# Designing a minibinder against a VOC family protein

The target is a VOC family protein from the Terrabacteria group.

Target sequence: MTIVHGVVFDCADAAALAAFWKDALGWEYRTRRPEEGWVSLQPPGGPAAGFISFGAVPEGKVVKNRVHLDIRPSEGVAWEEERARLEALGATTLQHFEDAHDIMADPEGNEFCLLNPRWY

Starting binder: MSPREELIDYIKRVRDYFLKNGAEDLAAKFLPKAREALAAGTAEARERLKQLGFDMIHGHVMDAYYNQ

Predicted structure:
């Protein structure tokens, strides 16, 4: 059997992209080696897995990603409030589906969904 | 609200979303499953239906965005 240790984002600027996701998720730094183009984040509480890491690569994004995160507001946070907070951190709303979910992009254009609490 | 009343409200919201967005085929796929869950009347059936409703709405959003 296999354990998902984490997800790695190949990116242009590991420090900047990790900073966006750190503030978006409320996570902690796990490893910071920005001079080596590597930053890793962990959930609060020091878990043994479930990390999100960022590795600098020379290749840019050319087409849409075939993997994306689904994220959702914390308990009691309004959907509109969380969208605005993520935009202030550097995300872009690619499309707002009024009665469904948002398609958003992080500062490097990686697509993700901001889920509407009405559906879950 | 009772769990049954909450489920009926959820079913109406999902149906109305698909009809509002021109997805009558998705409403037609969802509603027989909704009737099964109401008839079963168990917490497990309600949770499975909510997961189906979530998955179908999420799938509709992804289709609408990428197949414009």

All structures here are computed, and each binding verdict is a prediction from the modelled interface, not a measurement.

## His58 to Glu, Ala64 to Ile

What happens with Glu58 and Ile64 in the binder's third helix?

Prediction: Binding is sharply reduced, and the variant has no reliable placement. The original His58 hydrogen-bonds to target Asp70, which a glutamate would probably repel. Ile64 also adds bulk where alanine rests against target Phe97.

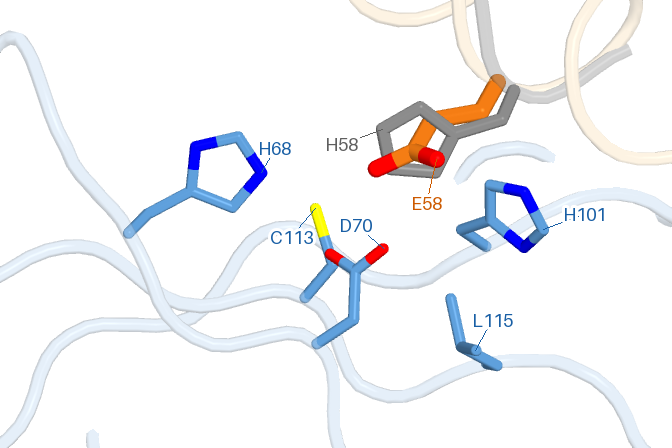
His58 to Glu near target Asp70 and His101, with the old side chain gray, the new one orange and target residues blue. These views use one predicted model apiece and draw its polar contacts as dashes; a bond that most other predictions lack is treated as absent in the text.

## Arg13 to Glu, Phe54 to Tyr

How does the starting binder take a charge reversal in helix 1 and a hydroxyl in helix 3?

Prediction: Binding is reduced, with the docking left uncertain. Arg13 originally hydrogen-bonds to the backbone of target Arg118, which glutamate cannot reproduce. Phe54 lies against target Leu115, Trp119 and Tyr120, where a hydroxyl may fit poorly.

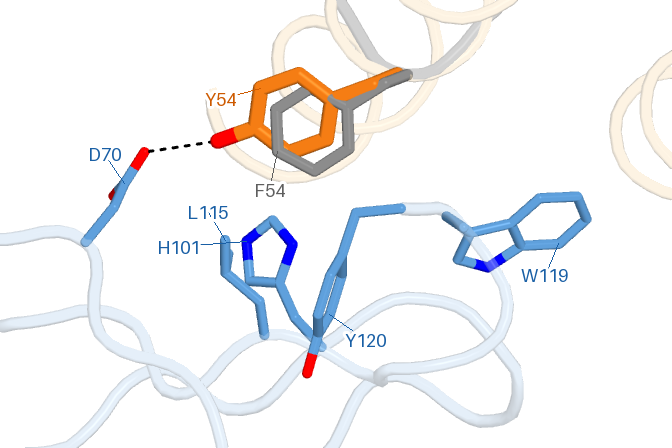
Phe54 to Tyr beside target Leu115, Trp119 and Tyr120.

## Met62 to His, Tyr66 to Trp

What about His62 and Trp66, late in helix 3?

Prediction: This pair reduces binding. Trp66 keeps tyrosine's contact with target Lys64 and adds His68, Ile103, Glu111 and Cys113. His62, however, only grazes His68, where methionine packed, and that loss may outweigh the gains.

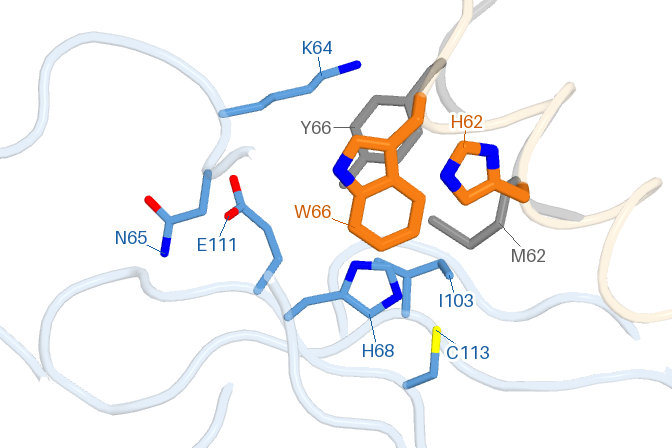
Tyr66 to Trp and Met62 to His near target Lys64, His68 and Ile103.

## Phe54 to Tyr, Ile57 to Phe

How does Tyr54 fare alongside Phe57?

Prediction: Binding is greatly reduced, and no dependable complex emerges. Both original residues touch target Trp119, so enlarging them may crowd it.

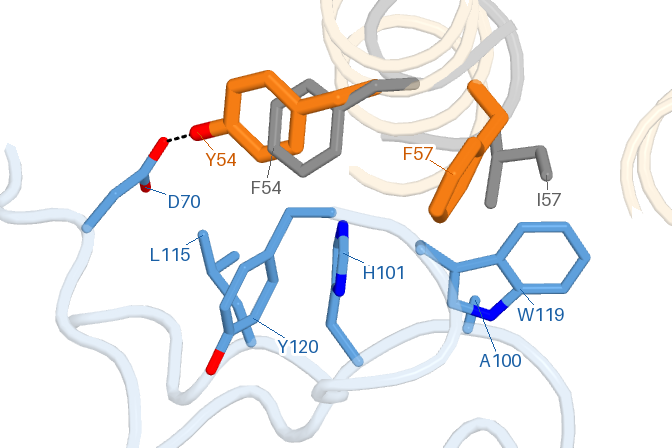
Phe54 to Tyr and Ile57 to Phe around target His101 and Trp119.

## Ile57 to Val, Tyr66 to Thr

What if binder positions 57 and 66 both shrink?

Prediction: Binding is improved, making this variant the running best. Val57 still touches target Trp119, and Thr66 still touches target Lys64. Binder Tyr10 gains a hydrogen bond to Trp119's backbone, suggesting that less bulk lets the helices settle more favorably.

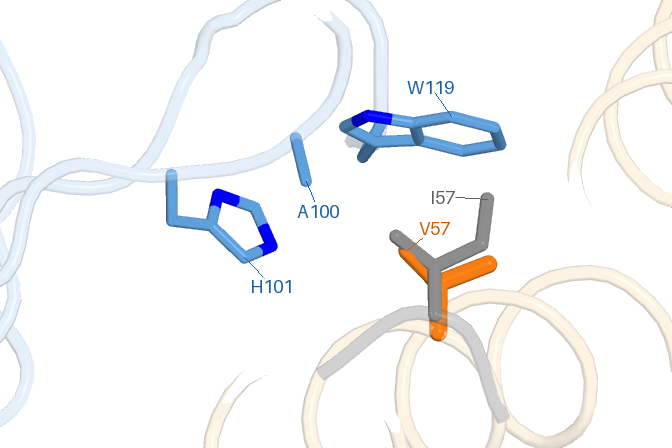
Ile57 to Val beside target Ala100, His101 and Trp119.

## Val61 to Ile, Met62 to Ala

With Val57 and Thr66 in place, what do Ile61 and Ala62 do?

Prediction: Binding is strongly reduced, with no trustworthy pose. Val61 normally fits against target Phe97 and Ile103, and Met62 against His68 and Ile103. Isoleucine may overfill one spot while alanine leaves a gap in the next.

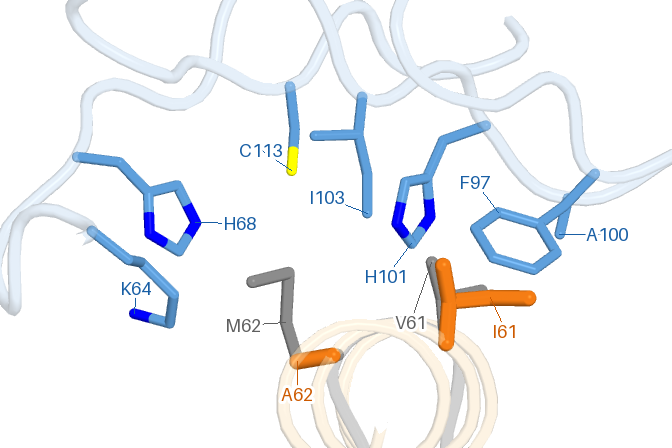
Val61 to Ile and Met62 to Ala near target His68, Phe97 and Ile103.

## Arg13 to Phe, Phe54 to Leu

What comes of Phe13 in helix 1 and Leu54 in helix 3?

Prediction: The pair improves binding and joins the running best. Phe13 gives up arginine's hydrogen bond but still lies against target Arg118 and Trp119. Removing the like charge may help binder Asp9 form its new salt bridge to Arg118. Leu54 retains only target Tyr120, while binder Phe18 now reaches Trp119.

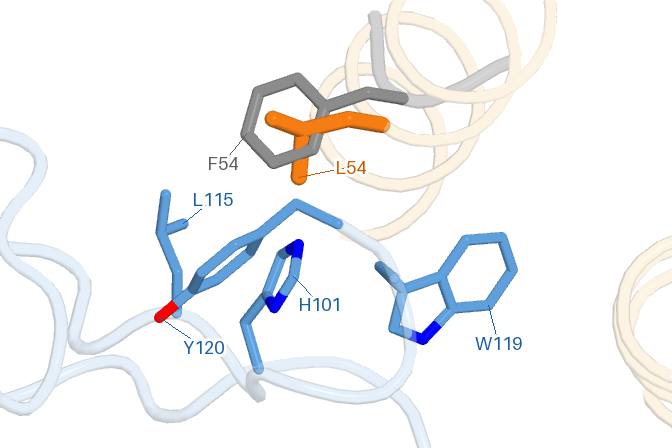
Phe54 to Leu near target Leu115, Trp119 and Tyr120.

## Phe13 to Arg, Asp63 to Lys

What if Arg13 returns, together with Lys63 in helix 3?

Prediction: Binding is reduced. Arg13 regains its backbone hydrogen bond but again puts positive charge beside target Arg118. Binder Asp9 loses its salt bridge, and Phe18 its contact with target Trp119. Neither residue at 63 steadily touches the target, so position 13 is the likelier cause.

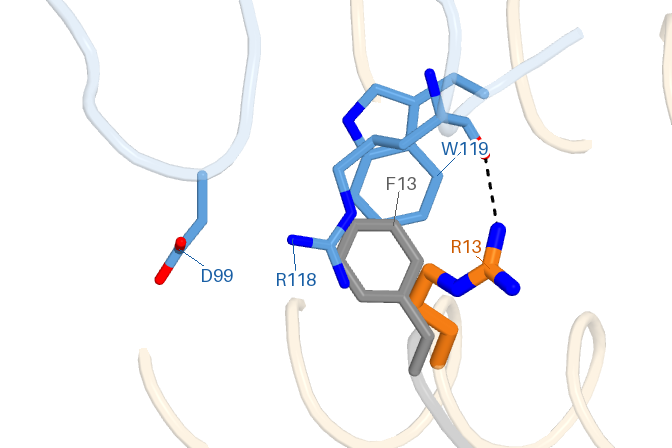
Phe13 to Arg beside target Arg118 and Trp119.

## Phe13 to Arg, His58 to Gln

And if Arg13 comes with Gln58 instead?

Prediction: Here binding is heavily reduced. The binder's Asp9 and Phe18 contacts vanish again. His58 in the running best hydrogen-bonds to target His68 and Asp70, whereas glutamine keeps only the Asp70 bond, which may explain the steeper fall.

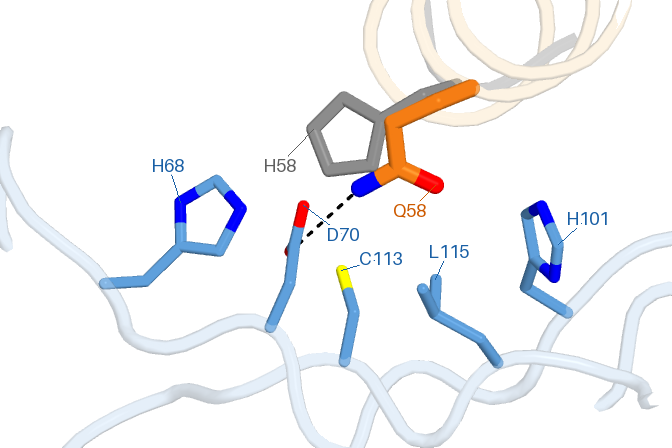
His58 to Gln near target His68, Asp70 and His101.

## Tyr17 to Leu, Leu54 to Ala

How do smaller hydrophobic residues do at binder positions 17 and 54?

Prediction: They reduce binding. Leu17 keeps tyrosine's contacts with target Asp99 and Trp119 but misses Ala100, while Ala54 still touches Tyr120. The binder's Asp9 salt bridge and Tyr10 hydrogen bond both disappear, hinting that helix 1 sits less well.

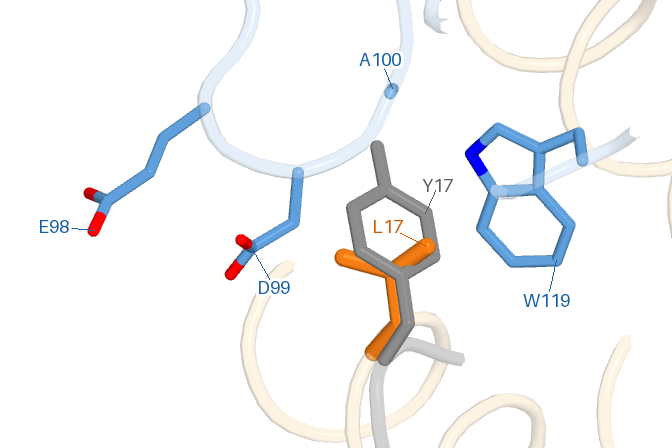
Tyr17 to Leu near target Asp99, Ala100 and Trp119.

## Phe13 to Asn, Val61 to Ala

What follows from Asn13 in helix 1 and Ala61 in helix 3?

Prediction: Binding is severely reduced, and the binder cannot be placed with confidence. Phe13 covers target Arg118 and Trp119, and Val61 meets Phe97 and Ile103, so the variant probably strips hydrophobic surface from two patches at once.

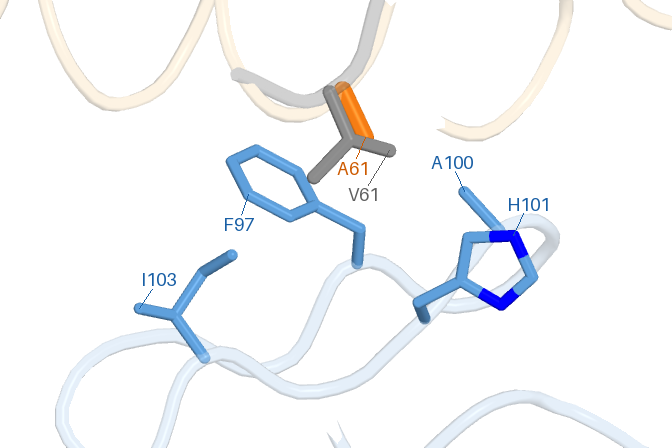
Val61 to Ala beside target Phe97 and Ile103.

## His58 to Thr, Gln68 to Glu

What about Thr58, with Glu68 at the binder's tail?

Prediction: The result is reduced binding. Thr58 hydrogen-bonds to target His101 instead of His68 and Asp70, perhaps being too short to reach them. Glu68 only brushes target Gln95, losing glutamine's hydrogen bond.

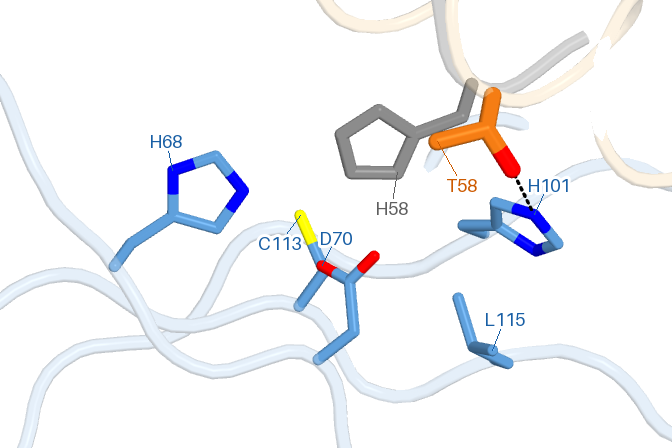
His58 to Thr near target His68, Asp70 and His101.

## Phe13 to Glu, Lys50 to Arg

How does Glu13 fare with Arg50 in helix 3?

Prediction: Binding is reduced by a wide margin. Glu13 forms a salt bridge with target Arg118, but binder Asp9 loses its own, and the ring against target Trp119 is gone. Arg50, like lysine, makes only glancing contact. Packing at 13 seems to matter more than complementary charge.

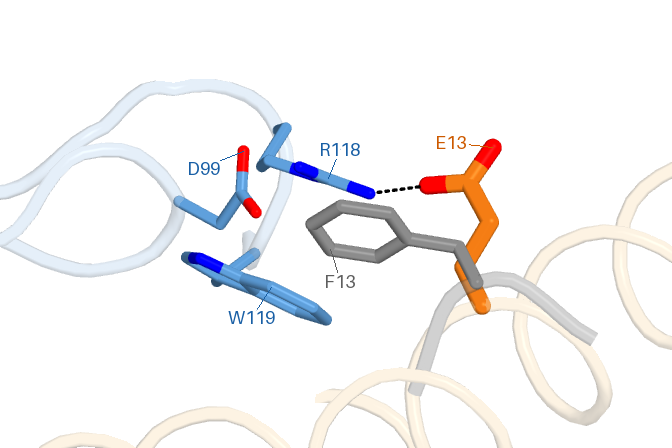
Phe13 to Glu beside target Arg118 and Trp119.

## Tyr10 to Gln, Val57 to Ile

What happens with Gln10 in helix 1 and isoleucine back at 57?

Prediction: Binding is greatly reduced. Gln10 touches target Trp119 but lacks tyrosine's hydrogen bond to its backbone. Valine packs against target Ala100, His101 and Trp119, whereas Ile57 merely skims the first two. Binder Val14 also loses Trp119, suggesting a shifted fit.

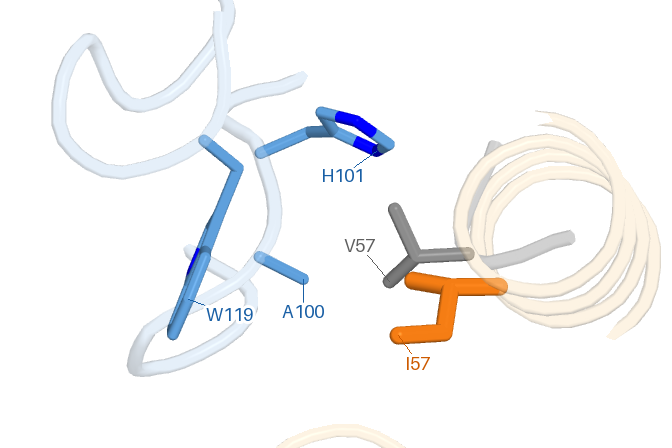
Val57 to Ile near target Ala100, His101 and Trp119.

## Asp9 to Met, Tyr17 to Asp

What do Met9 and Asp17 do in helix 1?

Prediction: They sharply reduce binding and leave the pose unresolved. Methionine cannot replace Asp9's salt bridge to target Arg118. Asp17 removes a ring from target Trp119 and would likely repel target Asp99.

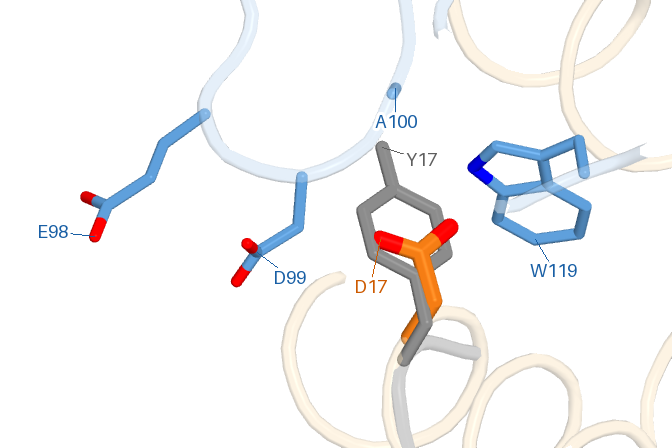
Tyr17 to Asp near target Asp99 and Trp119, with the variant laid onto the earlier design's pose.

## Tyr17 to Phe, His60 to Trp

How does the binder respond to Phe17 in helix 1 and Trp60 in helix 3?

Prediction: Binding is improved, and both mutations enter the running best. Phe17 keeps tyrosine's contacts with target Asp99, Ala100 and Trp119, so the hydroxyl appears dispensable. His60 had no lasting target contact, but Trp60 reaches Phe97, a plausible source of the gain.

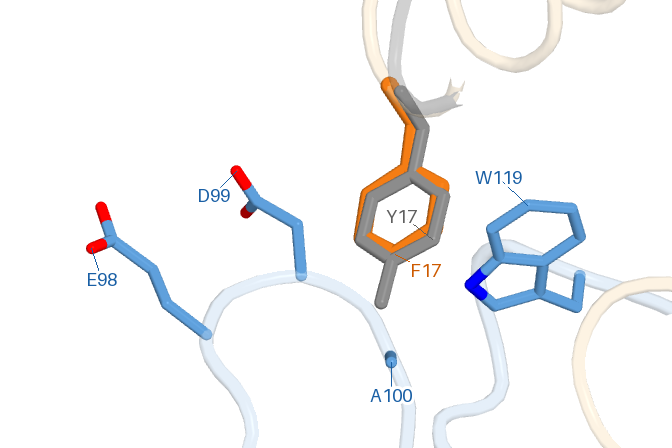
Tyr17 to Phe beside target Asp99, Ala100 and Trp119.

## Phe17 to Leu, Gln68 to Glu

On this background, what do Leu17 and Glu68 do?

Prediction: Binding is strongly reduced. Leu17 touches the same target residues as phenylalanine, yet binder Tyr10 loses its hydrogen bond, as in the earlier Leu17 variant. Glu68 again loses the bond to target Gln95. The contacts do not fully explain so large a drop.

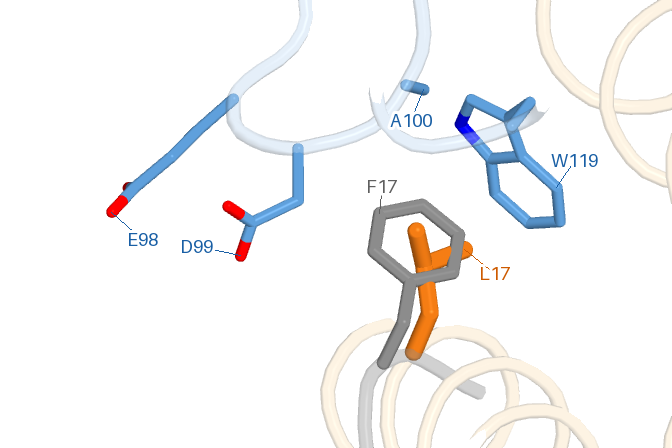
Phe17 to Leu near target Asp99, Ala100 and Trp119.

## The overall best design

The best design carries Phe13, Phe17, Leu54, Val57, Trp60 and Thr66. Its modelled interface is confident, and predicted binding is greatly improved over the start.

Final binder: MSPREELIDYIKFVRDFFLKNGAEDLAAKFLPKAREALAAGTAEARERLKQLGLDMVHGWVMDAYTNQ

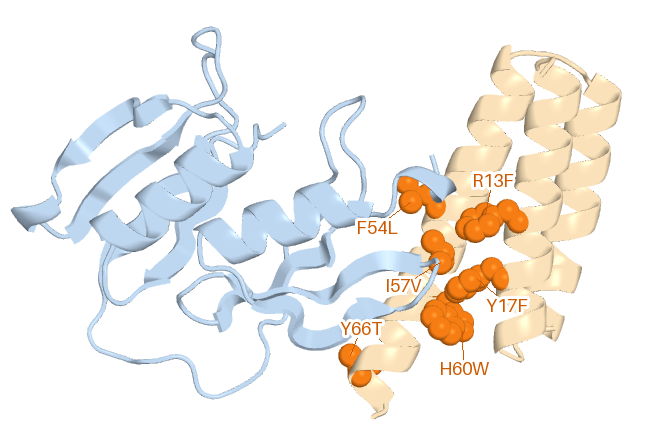
The final complex, with the target pale blue, the binder pale orange and side chains that differ from the start as orange spheres.

## What this target wants from a binder

Mutations came in pairs, so individual preferences are inferences. The predictions favor surrounding target Trp119 with hydrophobic binder residues: Tyr10, which also hydrogen-bonds to its backbone, rings at 13, 17 and 18, and valines at 14 and 57. Leucine at 54 suits target Leu115 and Tyr120.

Around target Phe97 and Ile103, they favor binder Trp60, Val61, Ala64 and Tyr65, with Met62 against target His68. The favored polar anchors are binder His58 to target His68 and Asp70, Asp9 to Arg118, Lys20 to Asp99, and Gln68 to Gln95.

The predictions disfavor charged or polar residues at binder position 13, losing the ring at 17, tyrosine at 54, anything larger than valine at 57, glutamate at 68, and replacing Tyr10, His58, Val61 or Met62.